Interviewer: The target is a helix-turn-helix domain-containing protein from Barnesiella intestinihominis.

Target sequence: MTIEDLSKQVRKIREEKGLTQYNIWKQGMNFGTVNAIESGKNVNLNNFLKYCEIVGIDVTLEEKKQTDNTFNKYKNKRNMNNSNQQICIGKTTDSFEVLKKLCEEKAKSLLLTMDFSSEPTKSVSFWTSDFPELICIGNFFKEKEGNIHYDLDFSQSTL

Starting binder sequence: SIEKEVKQLIRYTKRFLKDEEDNELGLVILLMGADLVKELRKSKSKKAKRLARIVRRIIKSTIRELKKRGAIEIN

Predicted structure:
């Protein structure tokens, strides 16, 4: 969780409760401080906690009960953290040339239906279907001329 | 400590099956399971073969559950 994530959450809660920044100002917090908190600026922790008290947000701390280094190792693998979509295709017994052809055909099909209105780029992880081996990562992007392209990166394959 | 890693995978699988919204844990299980099977294949011992079968079963059930949840596409 980043300070930006936290700032979005507390703003969302304020808005959902129907509270205005003016309501917070009346409780003794200047607009500059409220705006800093809600925009993810580096603010004094006491001010953040006072904001939460005014809005009615409980702030709790939880001790992590175990080291999840193994979880984080696999979470932080580049393919998993950066992929918008995962597709299983082919088998580990197929030749790499067959797997490349299957991924290319699927990528071309995806290109026809992919929507870039909310994101300028998208990534797709391609995995074998009988065992989870990474074949490639497909990167799909819309150029400023309006052309939509993809690039398949096989360099991270686990095959 | 590969036995400890298999135990950890089993714990992740139990947590994954209880939390229908945690698809990220499902993907972690797949990647970790794949690494464990590859490591276990290096040994011909009866214990390594048994552990590998357990991990492969976990992989298969996790794929099925992720597909059921719509978190992966099978093509």
């Amino acid at each position: 969780m980043t300070i930006e994530d936290l700032s979005k959450q507390v703003r969302k809660i304020r808005e959902e409760k129907g509270l205005t920044q003016y309501n917070i100002w009346k409780q003794g917090m200047n607009f500059g401080t409220v705006n800093a908190i809600e925009s993810g600026k580096n603010v004094n922790l006491n001010n953040f906690l006072k904001y939460c008290e005014i809005v009615g947000i409980d702030v709790t701390l939880e001790e992590k009960k175990q080291t999840d280094n193994t979880f984080n190792k696999y979470k932080n693998k580049r393919n998993m953290n950066n992929s918008n979509q995962q597709i299983c295709i082919g088998k580990t017994t197929d030749s790499f040339e067959v797997l490349k052809k299957l991924c290319e055909e699927k990528a071309k099909s995806l290109l026809l239906t992919m929507d870039f209105s909310s994101e300028p780029t998208k990534s797709v992880s391609f995995w074998t279907s009988d065992f989870p081996e990474l074949i490639c990562i497909g990167n799909f992007f819309k150029e400023k001329e309006g052309n939509i392209h993809y690039d398949l990166d096989f360099s991270q394959s686990t095959l | 400590s590969i036995e400890k890693e298999v135990k950890q995978l089993i714990r992740y699988t139990k947590r994954f099956l209880k939390d229908e919204e945690d698809n990220e844990l499902g993907l972690v299980i797949l990647l970790m399971g794949a690494d464990l099977v590859k490591e276990l294949r290096k040994s011909k011992s009866k214990k390594a073969k048994r552990l590998a079968r357990i991990v492969r079963r976990i992989i298969k059930s996790t794929i099925r559950e992720l597909k059921k949840r719509g978190a992966i596409e099978i093509n």

Designer: Every structure and binding effect here comes from computation, not measurement.

Interviewer: I59Y changes an isoleucine in the binder's third helix that rests against the target's Phe131 and Pro132. Is the prediction stronger, weaker or unchanged binding?

Designer: Much weaker, with no reliable placement of the binder. Tyrosine is probably too bulky beside that target loop.

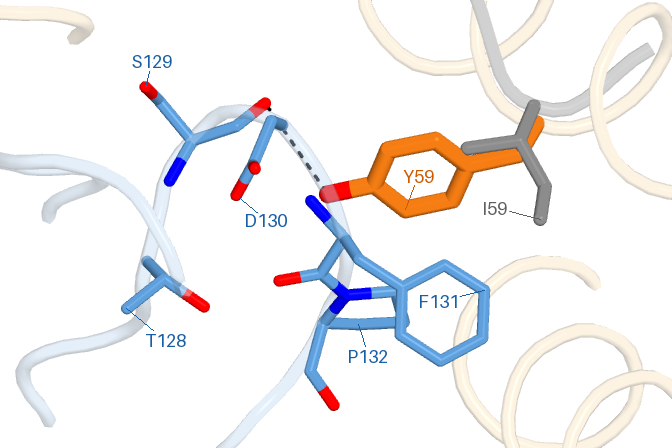
I59Y near target Phe131 and Pro132, with the old side chain gray, the new one orange and target residues blue. These views use one predicted model apiece and draw its polar contacts as dashes; a bond that most other predictions lack is treated as absent in the text.

Interviewer: K38M replaces a second-helix lysine that forms a salt bridge with the target's Glu133. Which way, if any, does predicted binding move?

Designer: Sharply downward, and the binder's position becomes uncertain. Methionine has similar reach but no charge, so the lost bridge is a likely cause.

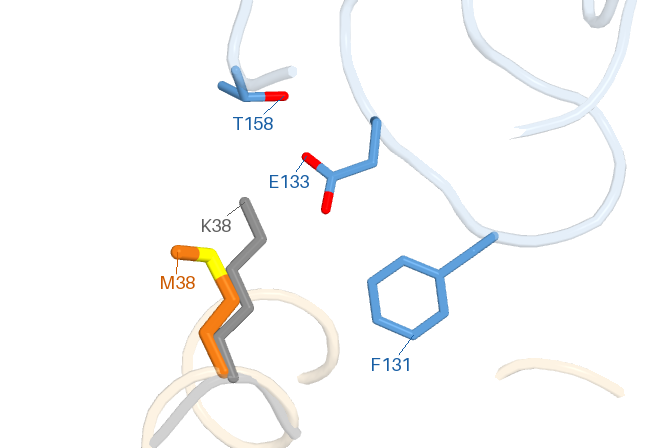
K38M overlaid on the template's pose, near target Phe131 and Glu133.

Interviewer: In the binder's tail, Glu73 makes backbone hydrogen bonds with target Gln86 and Cys88, touches Ile87 and pairs with Lys106. Does E73K strengthen predicted binding?

Designer: No, it weakens, and no dependable complex emerges. Reversing the charge presumably forfeits the attraction to the target's Lys106.

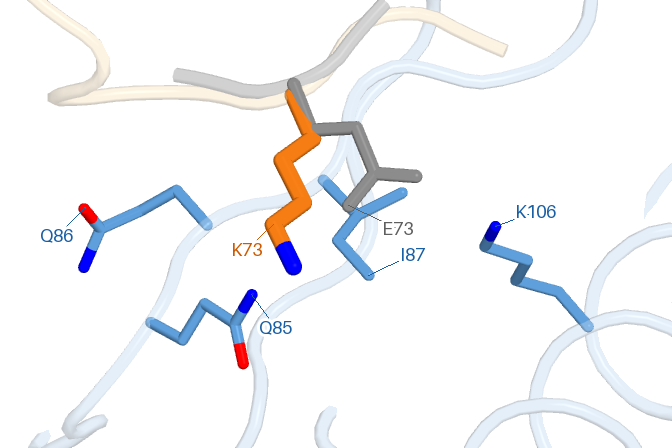
E73K near target Gln86, Ile87 and Lys106.

Interviewer: K38W puts tryptophan in place of the lysine paired with target Glu133. Would you anticipate poorer binding?

Designer: Yes, far poorer, with the docking unresolved. A large ring apparently cannot stand in for the charge pair.

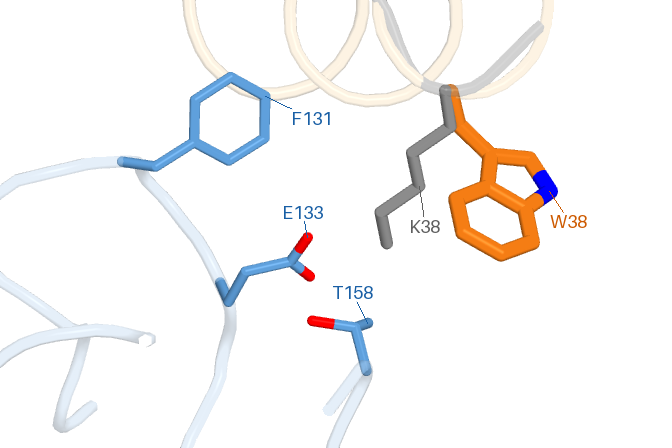
K38W overlaid on the template's pose, near target Phe131 and Glu133.

Interviewer: V28F enlarges a second-helix valine lying against the target's Phe71 and Tyr74. Stronger, weaker or unchanged?

Designer: Much weaker in the prediction, which settles on no clear arrangement. Valine may already fill the space between these helices.

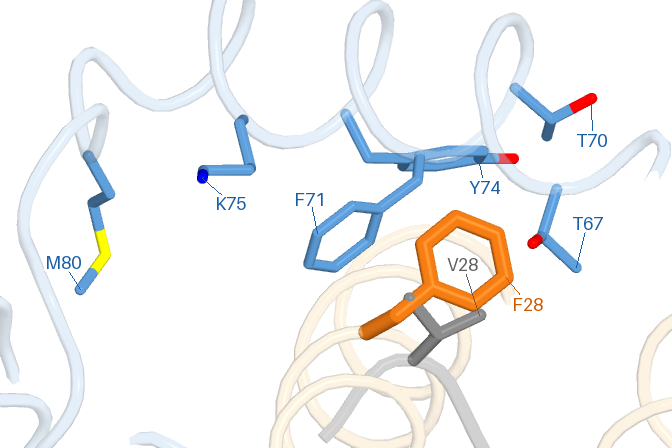
V28F near target Phe71, Tyr74 and Lys75.

Interviewer: K38D makes the partner of target Glu133 acidic. Where does predicted binding go?

Designer: Down, again without a trustworthy pose. Aspartate cannot form the bridge and might repel the glutamate, though why it fares less badly than methionine or tryptophan is unclear.

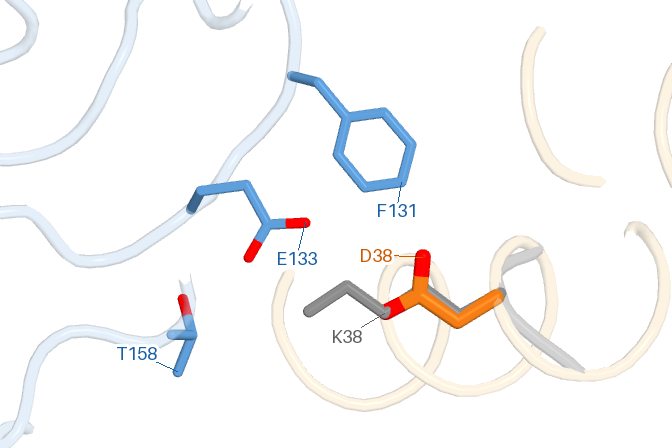
K38D overlaid on the template's pose, near target Phe131 and Glu133.

Interviewer: Ile63, in the binder's third helix, only grazes target Ser129. Does I63A improve predicted binding?

Designer: No, it falls steeply and the fit becomes uncertain. So light a contact doesn't explain that; perhaps isoleucine also supports the binder's fold.

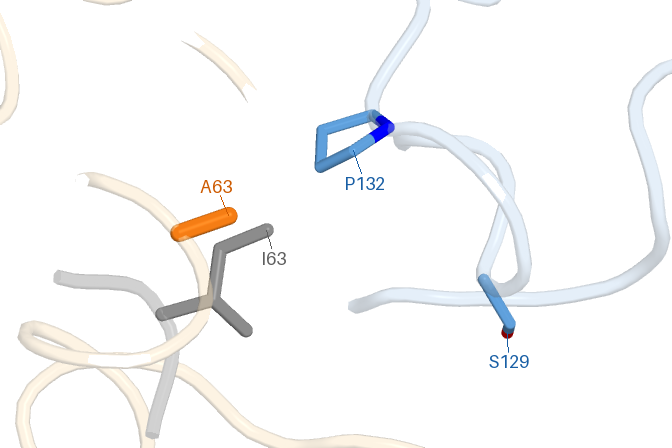
I63A near target Ser129 and Pro132.

Interviewer: V28Y/L30Y/K38P alters three second-helix residues: Val28 meets target Phe71 and Tyr74, Leu30 meets Pro132, and Lys38 pairs with Glu133. Do you expect weaker binding?

Designer: Yes, far weaker, with no credible docking. The tyrosines could crowd the interface, while proline removes the charge and may distort the helix. Their effects can't be separated.

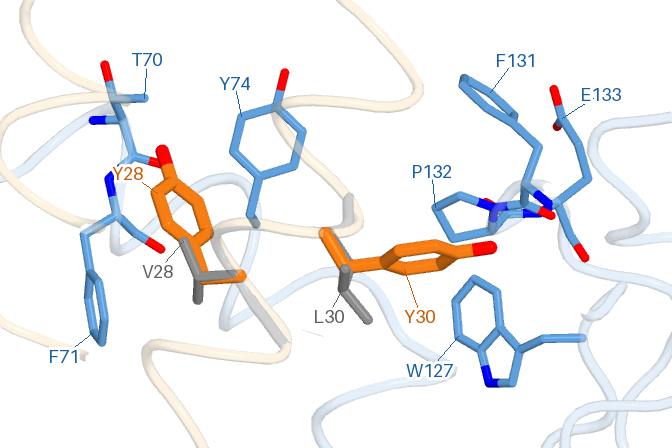
V28Y and L30Y overlaid on the template's pose, near target Phe71, Tyr74 and Pro132.

Interviewer: L27F replaces a second-helix leucine that leans on the target's Gln86. Is that predicted to be stronger, weaker or the same?

Designer: Stronger, so it becomes the template. Phenylalanine keeps that contact and also reaches target Arg78. There seems to be room here for a ring, whose face can suit arginine's flat, charged end.

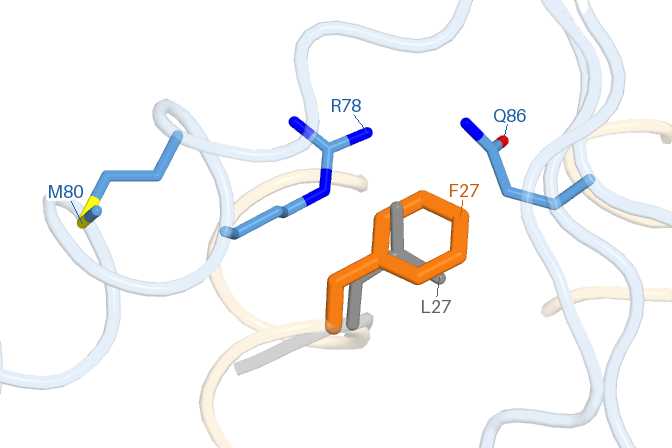
L27F near target Arg78, Met80 and Gln86.

Interviewer: Ala34, in the second helix, sits against target Phe131. How does A34Y move predicted binding?

Designer: Far downward, leaving the binder without a definite position. The helix probably passes too close to that ring to admit tyrosine.

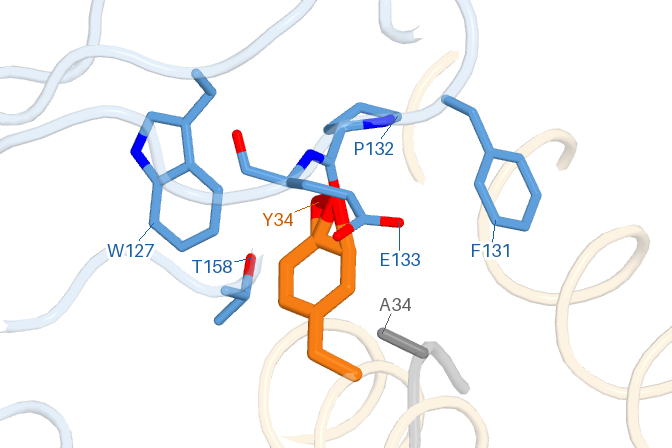
A34Y near target Trp127, Phe131 and Pro132.

Interviewer: I63M changes the isoleucine that brushes target Ser129. Does stronger binding result in the model?

Designer: Yes, and it joins L27F in the template. Methionine lies against the target's Ser129 and Cys88, probably helped by its longer, flexible chain. Elsewhere, binder Glu24 bridges to target Lys75, while the tail loses hydrogen bonds to target Gln85 and Lys106.

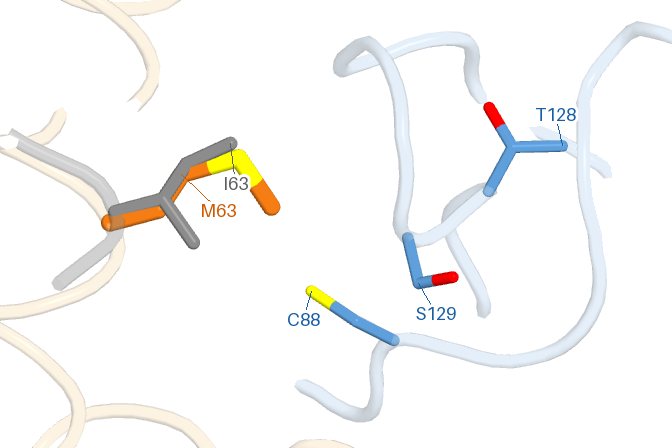
I63M near target Cys88, Thr128 and Ser129.

Interviewer: Next is E24R/A34L/E73L. Glu24, in the second helix, touches target Phe71 and pairs with Lys75; Ala34 meets Phe131; Glu73 binds the target strand and Lys106. Would you anticipate a loss?

Designer: Yes, a large one. Arg24 hydrogen-bonds to target Asn81 but brings positive charge near Lys75. Leu34 adds contacts with target Glu133 and Thr158, and Leu73 keeps the backbone bonds. Both salt bridges go, however, as does binder Asp35's hydrogen bond to target Tyr74. Those losses plausibly outweigh the additions, though no single mutation can be blamed.

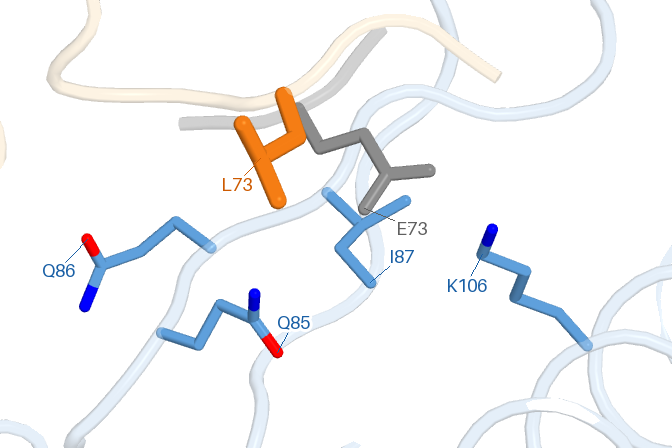
E73L near target Gln85, Ile87 and Lys106.

Interviewer: A34D puts an acid where alanine meets target Phe131. Stronger, weaker or unchanged?

Designer: Much weaker, by prediction. Asp34 touches the target's Pro132 and sits near the like-charged Glu133, while binder Val37 and Ile59 lose Phe131. Together with A34Y, this suggests the site needs something small and uncharged.

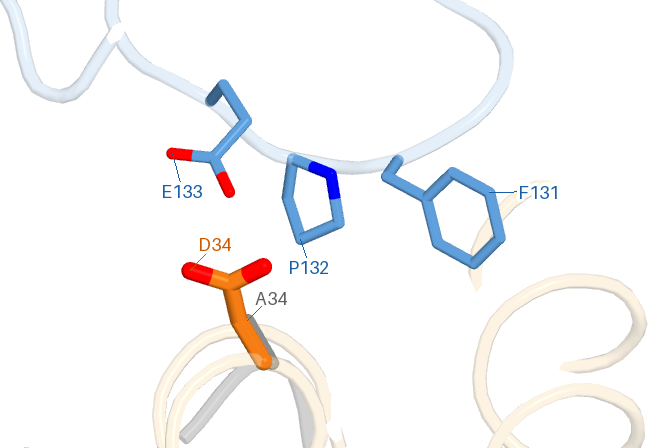
A34D near target Phe131, Pro132 and Glu133.

Interviewer: Consider F27E/D35Y/R56W. Phe27 contacts target Arg78 and Gln86. Asp35, in the second helix, hydrogen-bonds to Tyr74 and pairs with Lys77, and third-helix Arg56 touches Phe131. Which way does predicted binding go?

Designer: Downward, and the binder shifts. Glu27 bonds to the backbone of target Asn84, Tyr35 touches Tyr74 and Lys77 without the former polar links, and Trp56 meets Phe131 and Glu133. Binder Val28 and Leu31 leave target Tyr74. The combination may loosen the central packing.

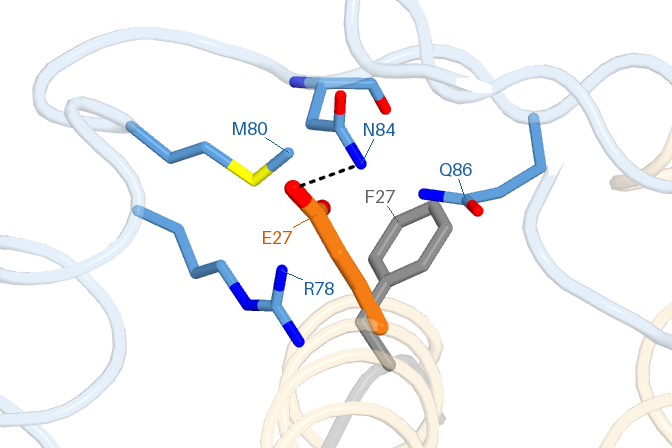
F27E near target Arg78, Asn84 and Gln86.

Interviewer: In M32E/E73D/I74L, second-helix Met32 touches target Thr70 and Tyr74, Glu73 binds the strand and Lys106, and the tail's Ile74 rests on Cys88. Is stronger binding predicted?

Designer: No, much weaker, with no convincing complex. Burying a charge at 32, shortening the acid at 73 or reshaping 74 could each contribute.

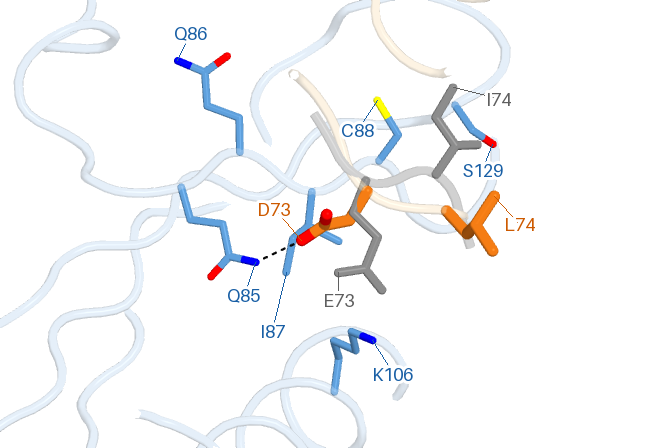
E73D and I74L near target Gln86, Cys88 and Lys106.

Interviewer: Now Y12F/V28I/E73I. First-helix Tyr12 lies on target Asp68 and Phe71, hydrogen-bonding to the former and to the latter's backbone. Val28 touches Phe71, Tyr74 and Lys75, and Glu73 binds the strand and Lys106. Do you expect poorer binding?

Designer: Yes, far poorer. Phe12 still touches target Phe71 but has no hydroxyl for bonding. Ile28 keeps valine's partners, and Ile73 keeps the backbone bonds without the salt bridge. Binder Glu24 also trades target Lys75 for Arg78. The missing polar links are a plausible shared cause.

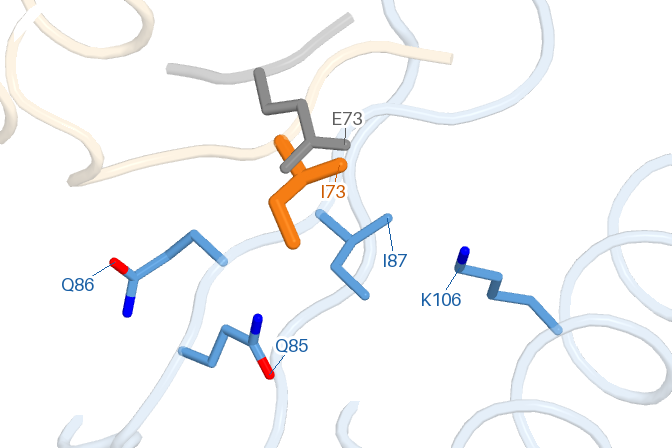
E73I near target Gln85, Gln86 and Lys106.

Interviewer: On the present template, A34Y again replaces the alanine against target Phe131. Stronger, weaker or unchanged?

Designer: Much weaker in the model, with the docking in doubt. Phe27 and Met63 in the binder apparently leave tyrosine no better accommodated.

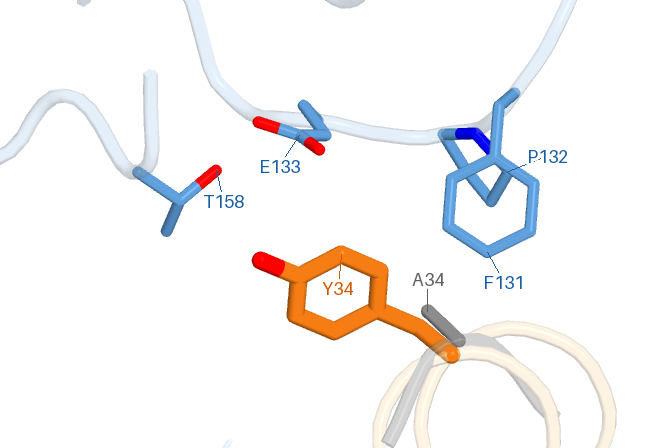
A34Y near target Phe131, Pro132 and Glu133.

Interviewer: L36I/A52K/K67E changes one second-helix and two third-helix residues, none in lasting contact with the target. Does predicted binding move?

Designer: Upward, and all three enter the template. The new residues don't steadily touch the target either, so contacts can't explain it. An effect on the binder's fold or charge distribution is possible, but none can be credited alone.

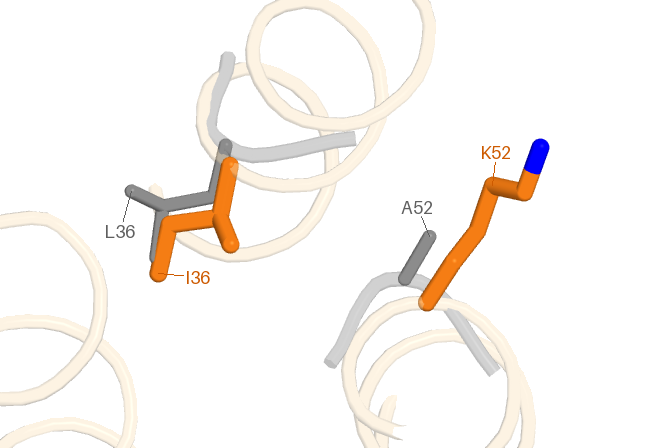
L36I and A52K, with no target residue close enough to draw.

Interviewer: In Y12W/E24H/I74T, Tyr12 bonds to target Asp68 and Phe71, Glu24 touches Phe71 and pairs with Lys75, and Ile74 rests on Cys88. Does predicted binding strengthen?

Designer: No, it weakens greatly. Trp12 touches target Thr67, Thr70 and Phe71 without those hydrogen bonds. His24 only skims target Arg78, and Thr74 just brushes Cys88 and Ser129. Binder Asn75 regains target Lys106, but Met63 loses Cys88. Several anchors probably loosen together.

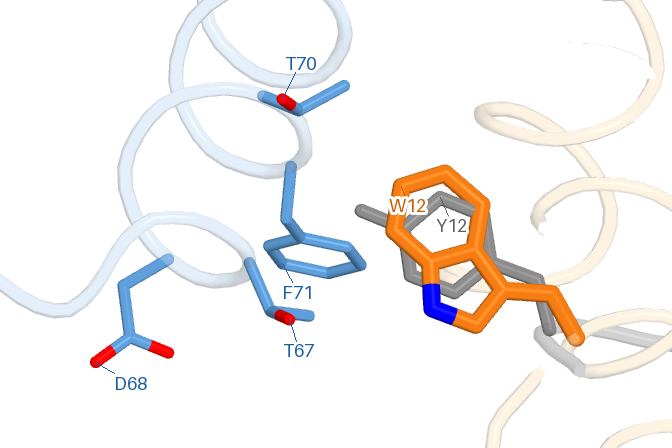
Y12W near target Thr67, Asp68, Thr70 and Phe71.

Interviewer: Which design is best overall?

Designer: The one carrying L27F/L36I/A52K/I63M/K67E. It is predicted to bind far better than the start, with a confidently modelled interface.

Its sequence is: SIEKEVKQLIRYTKRFLKDEEDNELGFVILLMGADIVKELRKSKSKKAKRLKRIVRRIIKSTMRELEKRGAIEIN

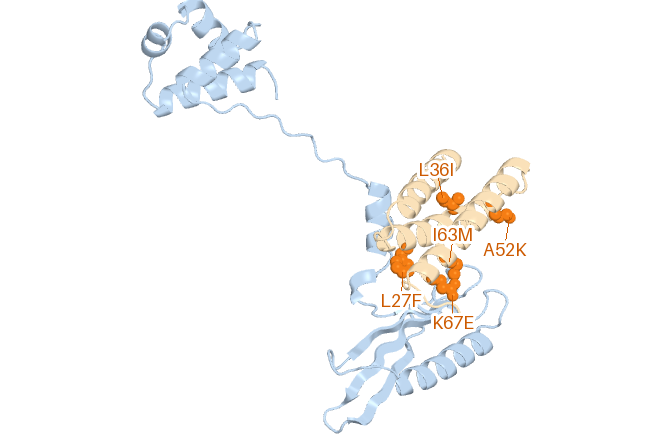
The final complex, with the target pale blue, the binder pale orange and side chains differing from the start as orange spheres.

Interviewer: What does this target want from a binder?

Designer: The predictions favor closely fitted nonpolar side chains along the binder's second helix. Leu25, Val28, Leu31 and Met32 cover the target helix around Phe71 and Tyr74, while Leu30, Ala34 and Val37, with third-helix Ile59, meet the target's Phe131 and Pro132. An aromatic ring suits binder position 27, and a long, flexible nonpolar chain suits 63.

Around these, the favored designs keep the binder's Lys38 opposite target Glu133, and its Glu73 opposite Lys106, with the tail's backbone bonded to the target strand and Ile74 against Cys88. They also retain the binder's Tyr12 hydroxyl and the acids at 24 and 35, facing target Lys75 and Lys77, though those three and Ile74 are changed only in combinations.

The predictions argue against large rings at binder positions 28, 34 and 59, an acid at 34, trimming 63 to alanine, and giving up the positive charge at 38 or the negative charge at 73.